Student: The target is a cupin type-2 domain-containing protein from the tapeworm family Diphyllobothriidae, possibly just one domain of it: MWYVCANHKLFQLKCVLKTCPEVFNDEEARAAHSLSQHGIDIQEDVLARIPSLFQGYSCIPYTFNPGMVFGEHSHNVDKKDVVVSGELEFTMYGETVVLKDGDTLVVPKGVRHAAKVVGSRPVEFFDATKN

The starting binder is an antibody Fv: VH: QVQLQQSGTELMRPGASVKISCKAFGYIEPGDKINWMKQRPGQGLDWIGYIDLYSGEITNNRKFKGKATLTVDRSSSTAYMELSSLTSEDSAVYYCARSPPGGNGLDYWGQGTLVTVSA VL: DIVLTQSPTYLAVSLGQRATISCRASESLSRKVGSALHWYQQKPGQPPKLLIYRASYLQSGIPARFSGSGSRTDFTLTINPVETDDVATYYCQQSLKTPWTFGSGTKLEIK

Co-folded model of the target and the binder:
Amino acid sequence: MWYVCANHKLFQLKCVLKTCPEVFNDEEARAAHSLSQHGIDIQEDVLARIPSLFQGYSCIPYTFNPGMVFGEHSHNVDKKDVVVSGELEFTMYGETVVLKDGDTLVVPKGVRHAAKVVGSRPVEFFDATKN
Amino acid sequence: QVQLQQSGTELMRPGASVKISCKAFGYIEPGDKINWMKQRPGQGLDWIGYIDLYSGEITNNRKFKGKATLTVDRSSSTAYMELSSLTSEDSAVYYCARSPPGGNGLDYWGQGTLVTVSA
Amino acid sequence: DIVLTQSPTYLAVSLGQRATISCRASESLSRKVGSALHWYQQKPGQPPKLLIYRASYLQSGIPARFSGSGSRTDFTLTINPVETDDVATYYCQQSLKTPWTFGSGTKLEIK
């Protein structure tokens, strides 16, 4: 089983704090709300949770520059990814989404997918392979 | 997995040009770059620049602008570096090395190409 | 250009002891995830070999007696315990800003 993070599927992003009902139309507004109202820096929170999110996985950090394109391909291993910072356009199962700060995804082995760094910031992310 | 094979030793005269090859074997991913380094005997490493194997996009060290020209033949997965107007200061071992996208260093290196410039 | 200053230039250690090599950058090498600082080993007559990437990540196939630490401008490569196979020159390298630059190197010898 896999899933794409759905917090942006309806053109709205949910607050990172589960008990907060606020939604946002862009990541900048969400990040500002998280910090000002909850004292949560989303990028630091994601970084602090990496050990627990991927327990039993080998995580490797990557930085991809704006404009980087990864054409359609697949892997022979299952992967989990988390975007720490930046905007990653991801295409899989005929669907295209933009993953942003804190979004995670599962890419099953053999499934074809493509990705592209969009926006002006580099994408900083972890790629995890199960041990 | 990836192996980089460089062309052999070059014995050159001042004022000539030389073209060094770096052929990649194995799986090459979009965004892989071939980097070139200069190392004179007993000295450290100078980064010359890199070229993207897919797009041919180049980033050069200004120190080598006008000296080194980087090209790629995508169909053969071969990167080239041409050194022009050779002088004795260009006598060195030149390495190619891969940097995959993602910022995790130079993971595979060629064996080096010795260039000797003498009158 | 980012300058990397290595110390010491020359290091002689006994077998089984700890070796510590320093690399200092003229500006911060921090990224959101780790640092853009890498360590290489170069044995005589061979190309450099990647040991450590992003300051502290061990490259596949490198013995666990190699480790890296540090952040921002100050970085350390540690070899513990030192073995005869470790006779080499060690370089740090930054990939934060082009031109990419190397430290001047640290030569390790066995007493």

Where does it sit?

Tutor: Mainly along the target strand around Pro61 and Thr63, and on neighbouring strands carrying Val84 and Glu124. Numbering runs sequentially along each chain, and binder residues are marked VH or VL. All structures and binding effects here are computed from models, not measured.

Student: True or false: VL Tyr57→Leu would boost affinity.

Tutor: False; predicted affinity goes down. This CDR-L2 tyrosine rests against target Pro61, and with leucine the model finds no reliable binding arrangement. A flat aromatic ring probably suits proline better than a branched chain does.

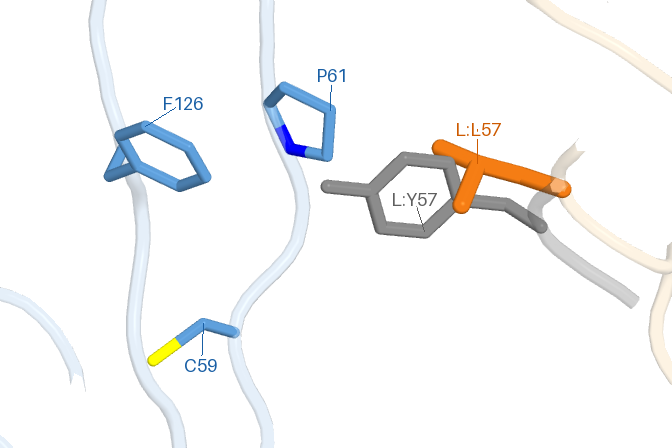
VL Tyr57→Leu near target Cys59, Pro61 and Phe126, with the old side chain gray, the new one orange and target residues blue. Each close-up shows one of several predicted models, with close polar atoms joined by dashes; the text counts only contacts that most of the models share.

Student: Is VH Ile58→Thr something I'd regret ordering?

Tutor: Not really; predicted binding is about unchanged. Neither residue makes steady contact from this CDR-H2 position. VL Tyr53 picks up packing against target Ile60, without evident benefit, and the starting sequence remains the working design.

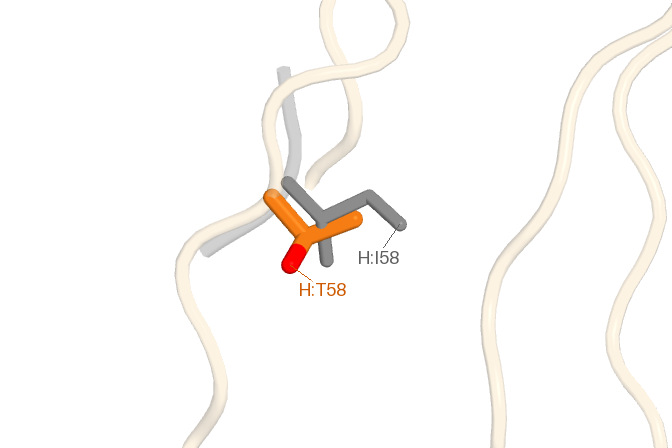
VH Ile58→Thr, with no target residue close enough to draw.

Student: Would you expect VL Arg54→Tyr to destabilise the complex?

Tutor: Yes, it is predicted to be much less stable. The CDR-L2 arginine lies against target Pro61 and Tyr62 and hydrogen-bonds to Thr63. Tyrosine yields no dependable pose, perhaps because a rigid ring cannot reproduce that flexible reach.

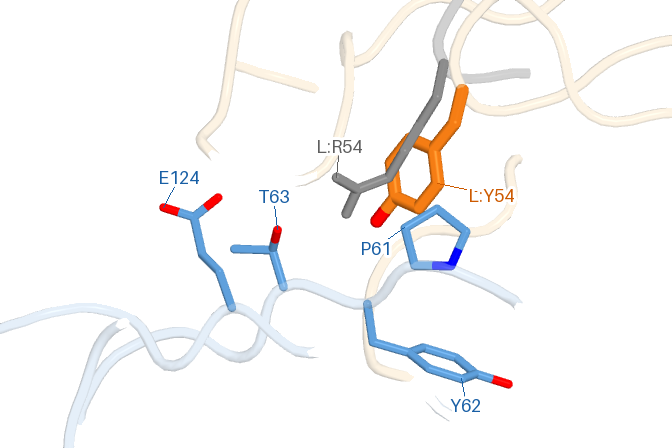
VL Arg54→Tyr beside target Pro61, Tyr62, Thr63 and Glu124.

Student: Does the VL Val33→Ser variant bind more tightly than the working design?

Tutor: No, far less tightly in the model. This CDR-L1 valine nestles among target Pro61, Val84 and Phe126. Small, polar serine presumably leaves that hydrophobic patch poorly covered, and the docking becomes uncertain.

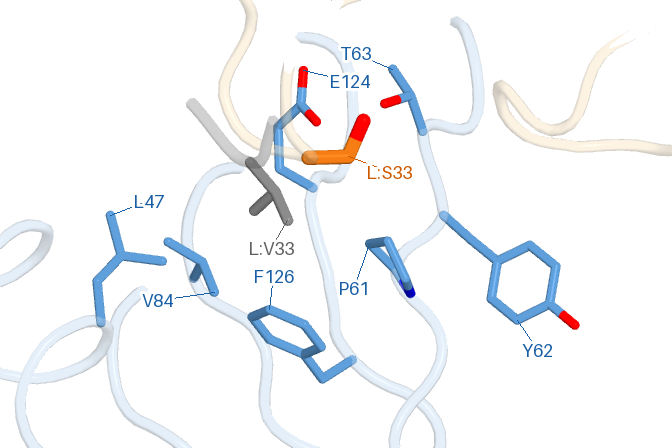
VL Val33→Ser laid onto the earlier pose, near target Pro61, Val84 and Phe126.

Student: True or false: VH Asn104→Arg would raise affinity.

Tutor: False; computed affinity falls sharply. From CDR-H3, asparagine hydrogen-bonds to the backbone of target Pro61. Arginine gives no convincing pose; although it can donate hydrogen bonds, it may be too long to make this one.

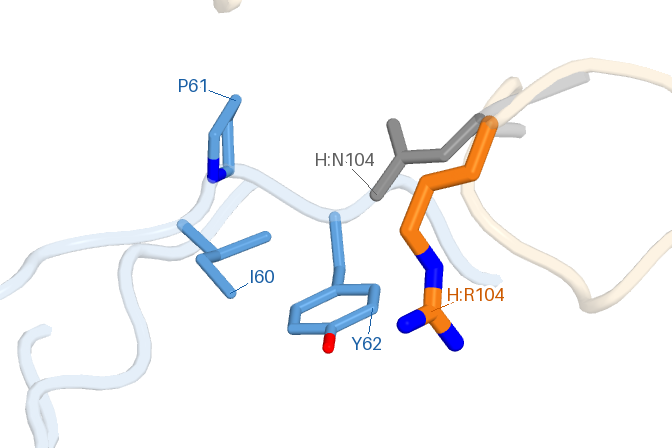
VH Asn104→Arg laid onto the earlier pose, beside target Ile60, Pro61 and Tyr62.

Student: Would I regret ordering VH Tyr54→Arg?

Tutor: No, it improves predicted binding and joins the working design. Neither side chain steadily touches the target from this CDR-H2 position, so the cause is unclear. Elsewhere, VL Lys32 gains a backbone hydrogen bond to target Glu124, VL Val33 packs against that same glutamate, and VL Tyr53 meets target Ile60.

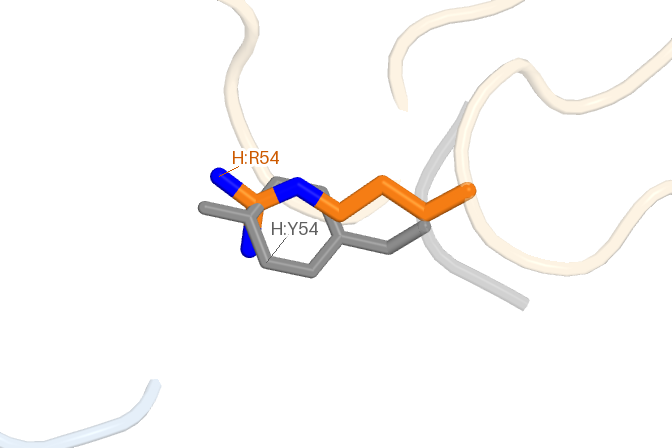
VH Tyr54→Arg, with no target residue near enough to show.

Student: Would you expect VH Gly31→Tyr to destabilise the complex?

Tutor: No, the model suggests it is stabilised, so this swap is kept too. Glycine in CDR-H1 only grazes target Met68. Tyrosine packs against Met68 and Phe70 and hydrogen-bonds to the Val69 backbone, while VH Pro101 also gains contact with Phe70. The ring seems to cover hydrophobic surface that glycine could not reach.

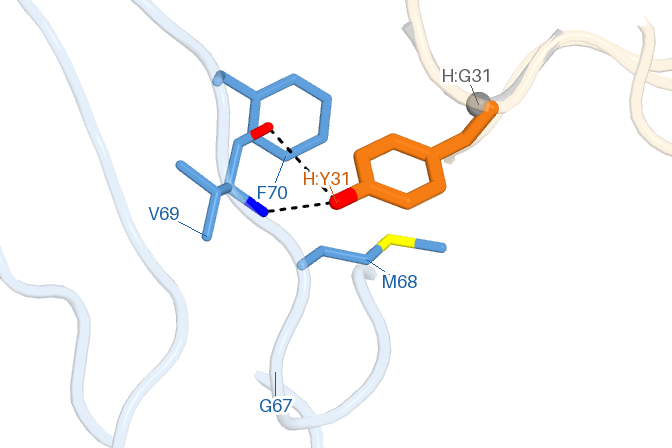
VH Gly31→Tyr alongside target Gly67, Met68, Val69 and Phe70.

Student: Does VL Tyr57→Arg bind more tightly than the updated working design?

Tutor: No, it is predicted to bind much more weakly. As with leucine, losing the ring against target Pro61 leaves no trustworthy pose. Both results suggest an aromatic preference, and charge may suit this nonpolar spot especially badly.

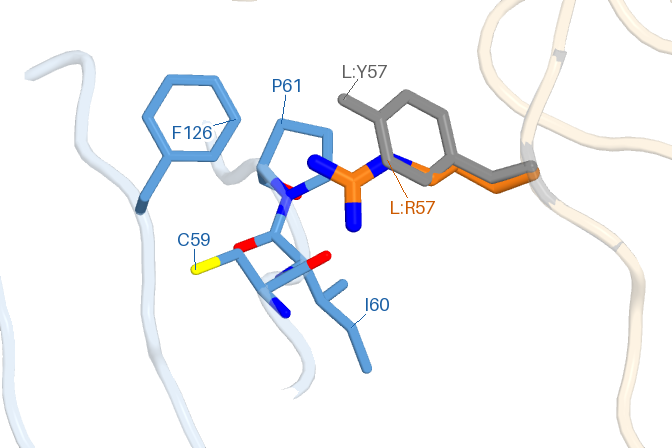
VL Tyr57→Arg laid onto the earlier pose, near target Cys59, Ile60, Pro61 and Phe126.

Student: True or false: VL Lys32→Met would boost affinity.

Tutor: False; modelled affinity drops steeply. In CDR-L1, methionine keeps lysine's packing against target Gln43, Ser85 and Glu124, but loses the hydrogen bond to Gln43 and the backbone one to Glu124. VL Val33 also loses contact with target Val84 and Glu124. Lysine's charged tip apparently helps hold the loop in place.

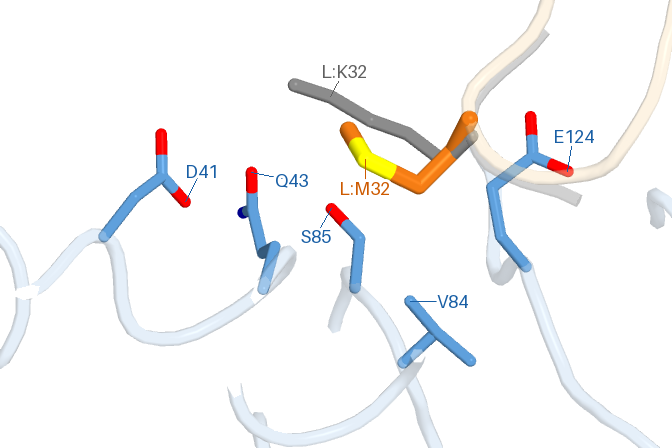
VL Lys32→Met among target Asp41, Gln43, Val84, Ser85 and Glu124.

Student: Is VL Tyr53→Val one I'd regret, binding-wise?

Tutor: Probably; predicted binding gets worse. This framework tyrosine leans on target Ile60, which the shorter valine hardly reaches. New contacts appear, including a salt bridge from VL Arg54 to target Glu124, but they seem not to offset that loss and the disappearance of VL Lys32's backbone hydrogen bond.

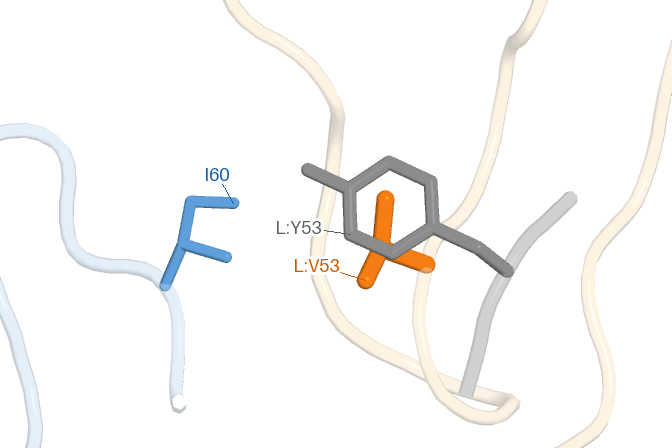
VL Tyr53→Val next to target Ile60.

Student: Would you expect VH Asn104→Met to destabilise the complex?

Tutor: Yes, severely, by prediction. Methionine trades the hydrogen bond to target Pro61 for packing on Tyr62. VH Pro101 also loses target Met68 and Phe70, and VL Tyr53 loses Ile60, suggesting a disturbance beyond the swap itself.

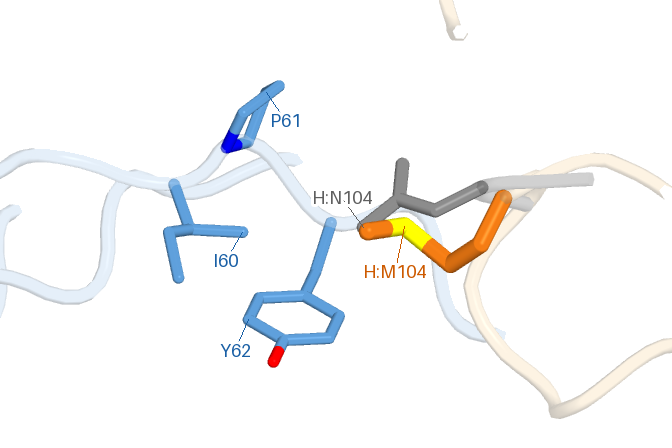
VH Asn104→Met beside target Ile60, Pro61 and Tyr62.

Student: Does the VH Asn104→Thr variant bind more tightly than the working design?

Tutor: No, less tightly in the model, though the drop is smaller than with arginine or methionine. Threonine also touches target Tyr62 and, despite its hydroxyl, misses the Pro61 backbone. Asparagine's amide seems to have the length and geometry for that bond.

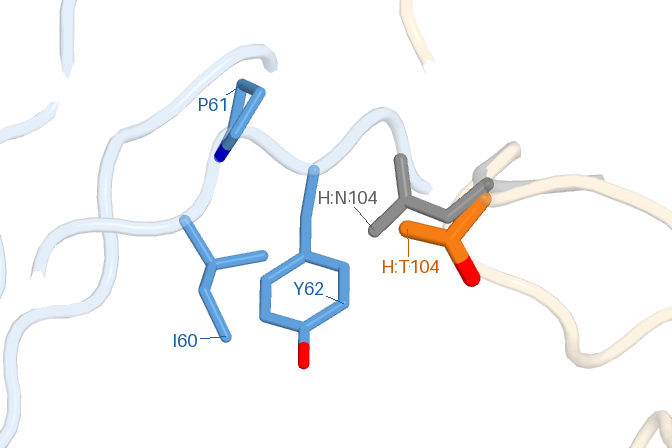
VH Asn104→Thr beside target Ile60, Pro61 and Tyr62.

Student: True or false: VH Gly102→Leu would increase affinity.

Tutor: False; predicted affinity falls a long way. This CDR-H3 glycine forms a backbone-to-backbone hydrogen bond with target Thr63, and leucine leaves no credible pose. A side chain may block the close approach or disfavor the loop's shape.

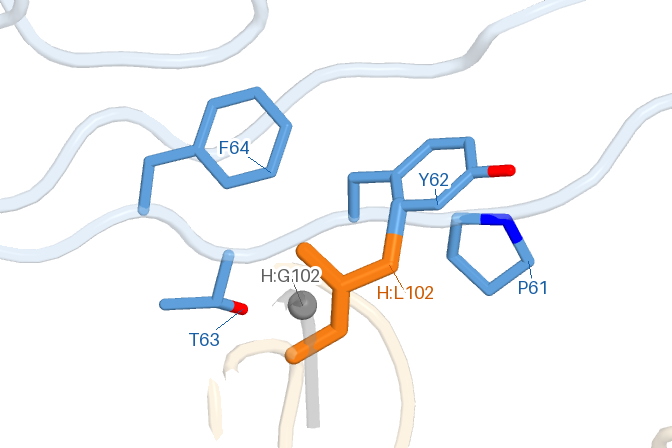
VH Gly102→Leu near target Pro61, Tyr62, Thr63 and Phe64.

Student: Would I regret ordering VL Tyr53→Phe?

Tutor: No, computed binding improves, and the swap is kept. Phenylalanine packs on target Ile60 as tyrosine does, so the contacts don't explain the gain. Taken with valine, it suggests the ring is useful and the hydroxyl dispensable.

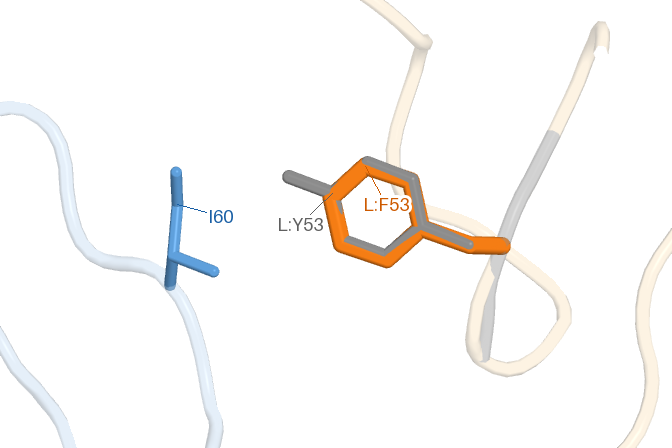
VL Tyr53→Phe next to target Ile60.

Student: Which design comes out best overall?

Tutor: The one combining VH Tyr54→Arg, VH Gly31→Tyr and VL Tyr53→Phe. It has a confidently modelled interface and is predicted to bind far better than the start: VH: QVQLQQSGTELMRPGASVKISCKAFGYIEPYDKINWMKQRPGQGLDWIGYIDLRSGEITNNRKFKGKATLTVDRSSSTAYMELSSLTSEDSAVYYCARSPPGGNGLDYWGQGTLVTVSA VL: DIVLTQSPTYLAVSLGQRATISCRASESLSRKVGSALHWYQQKPGQPPKLLIFRASYLQSGIPARFSGSGSRTDFTLTINPVETDDVATYYCQQSLKTPWTFGSGTKLEIK

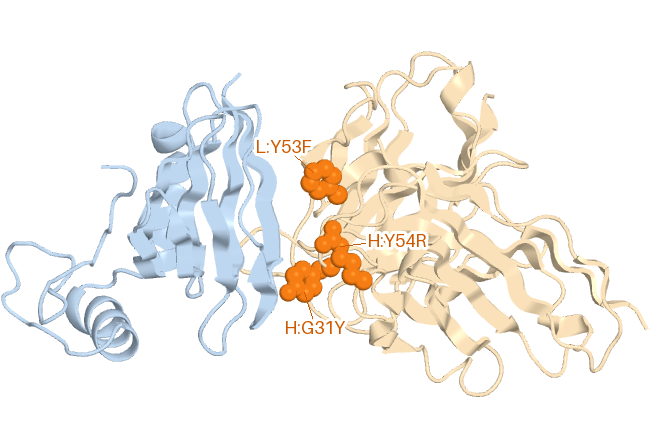
The final complex, with the target pale blue, the binder pale orange and the changed side chains as orange spheres.

Student: So what does this target want from a binder?

Tutor: The predictions favor close polar contact with its central strand: glycine at VH 102 and arginine at VL 54 for target Thr63, and asparagine at VH 104 for the Pro61 backbone.

Around that, they favor hydrophobic cover: VL Val33 on target Pro61, Val84 and Phe126, VL Tyr57 on Pro61, VL Phe53 on Ile60, and VH Tyr31 on Met68 and Phe70. VL Lys32 supplies hydrogen bonds to target Gln43 and Glu124. Arginine at VH 54 is favored without a clear structural reason. VH Pro101's packing and VL Arg31's salt bridge to target Glu124 also feature, though no swap tests them.

They argue against bulk at VH 102, removing the rings at VL 53 or 57, making VL 33 polar, and trading the hydrogen bonds of VH Asn104 or VL Lys32 for packing alone.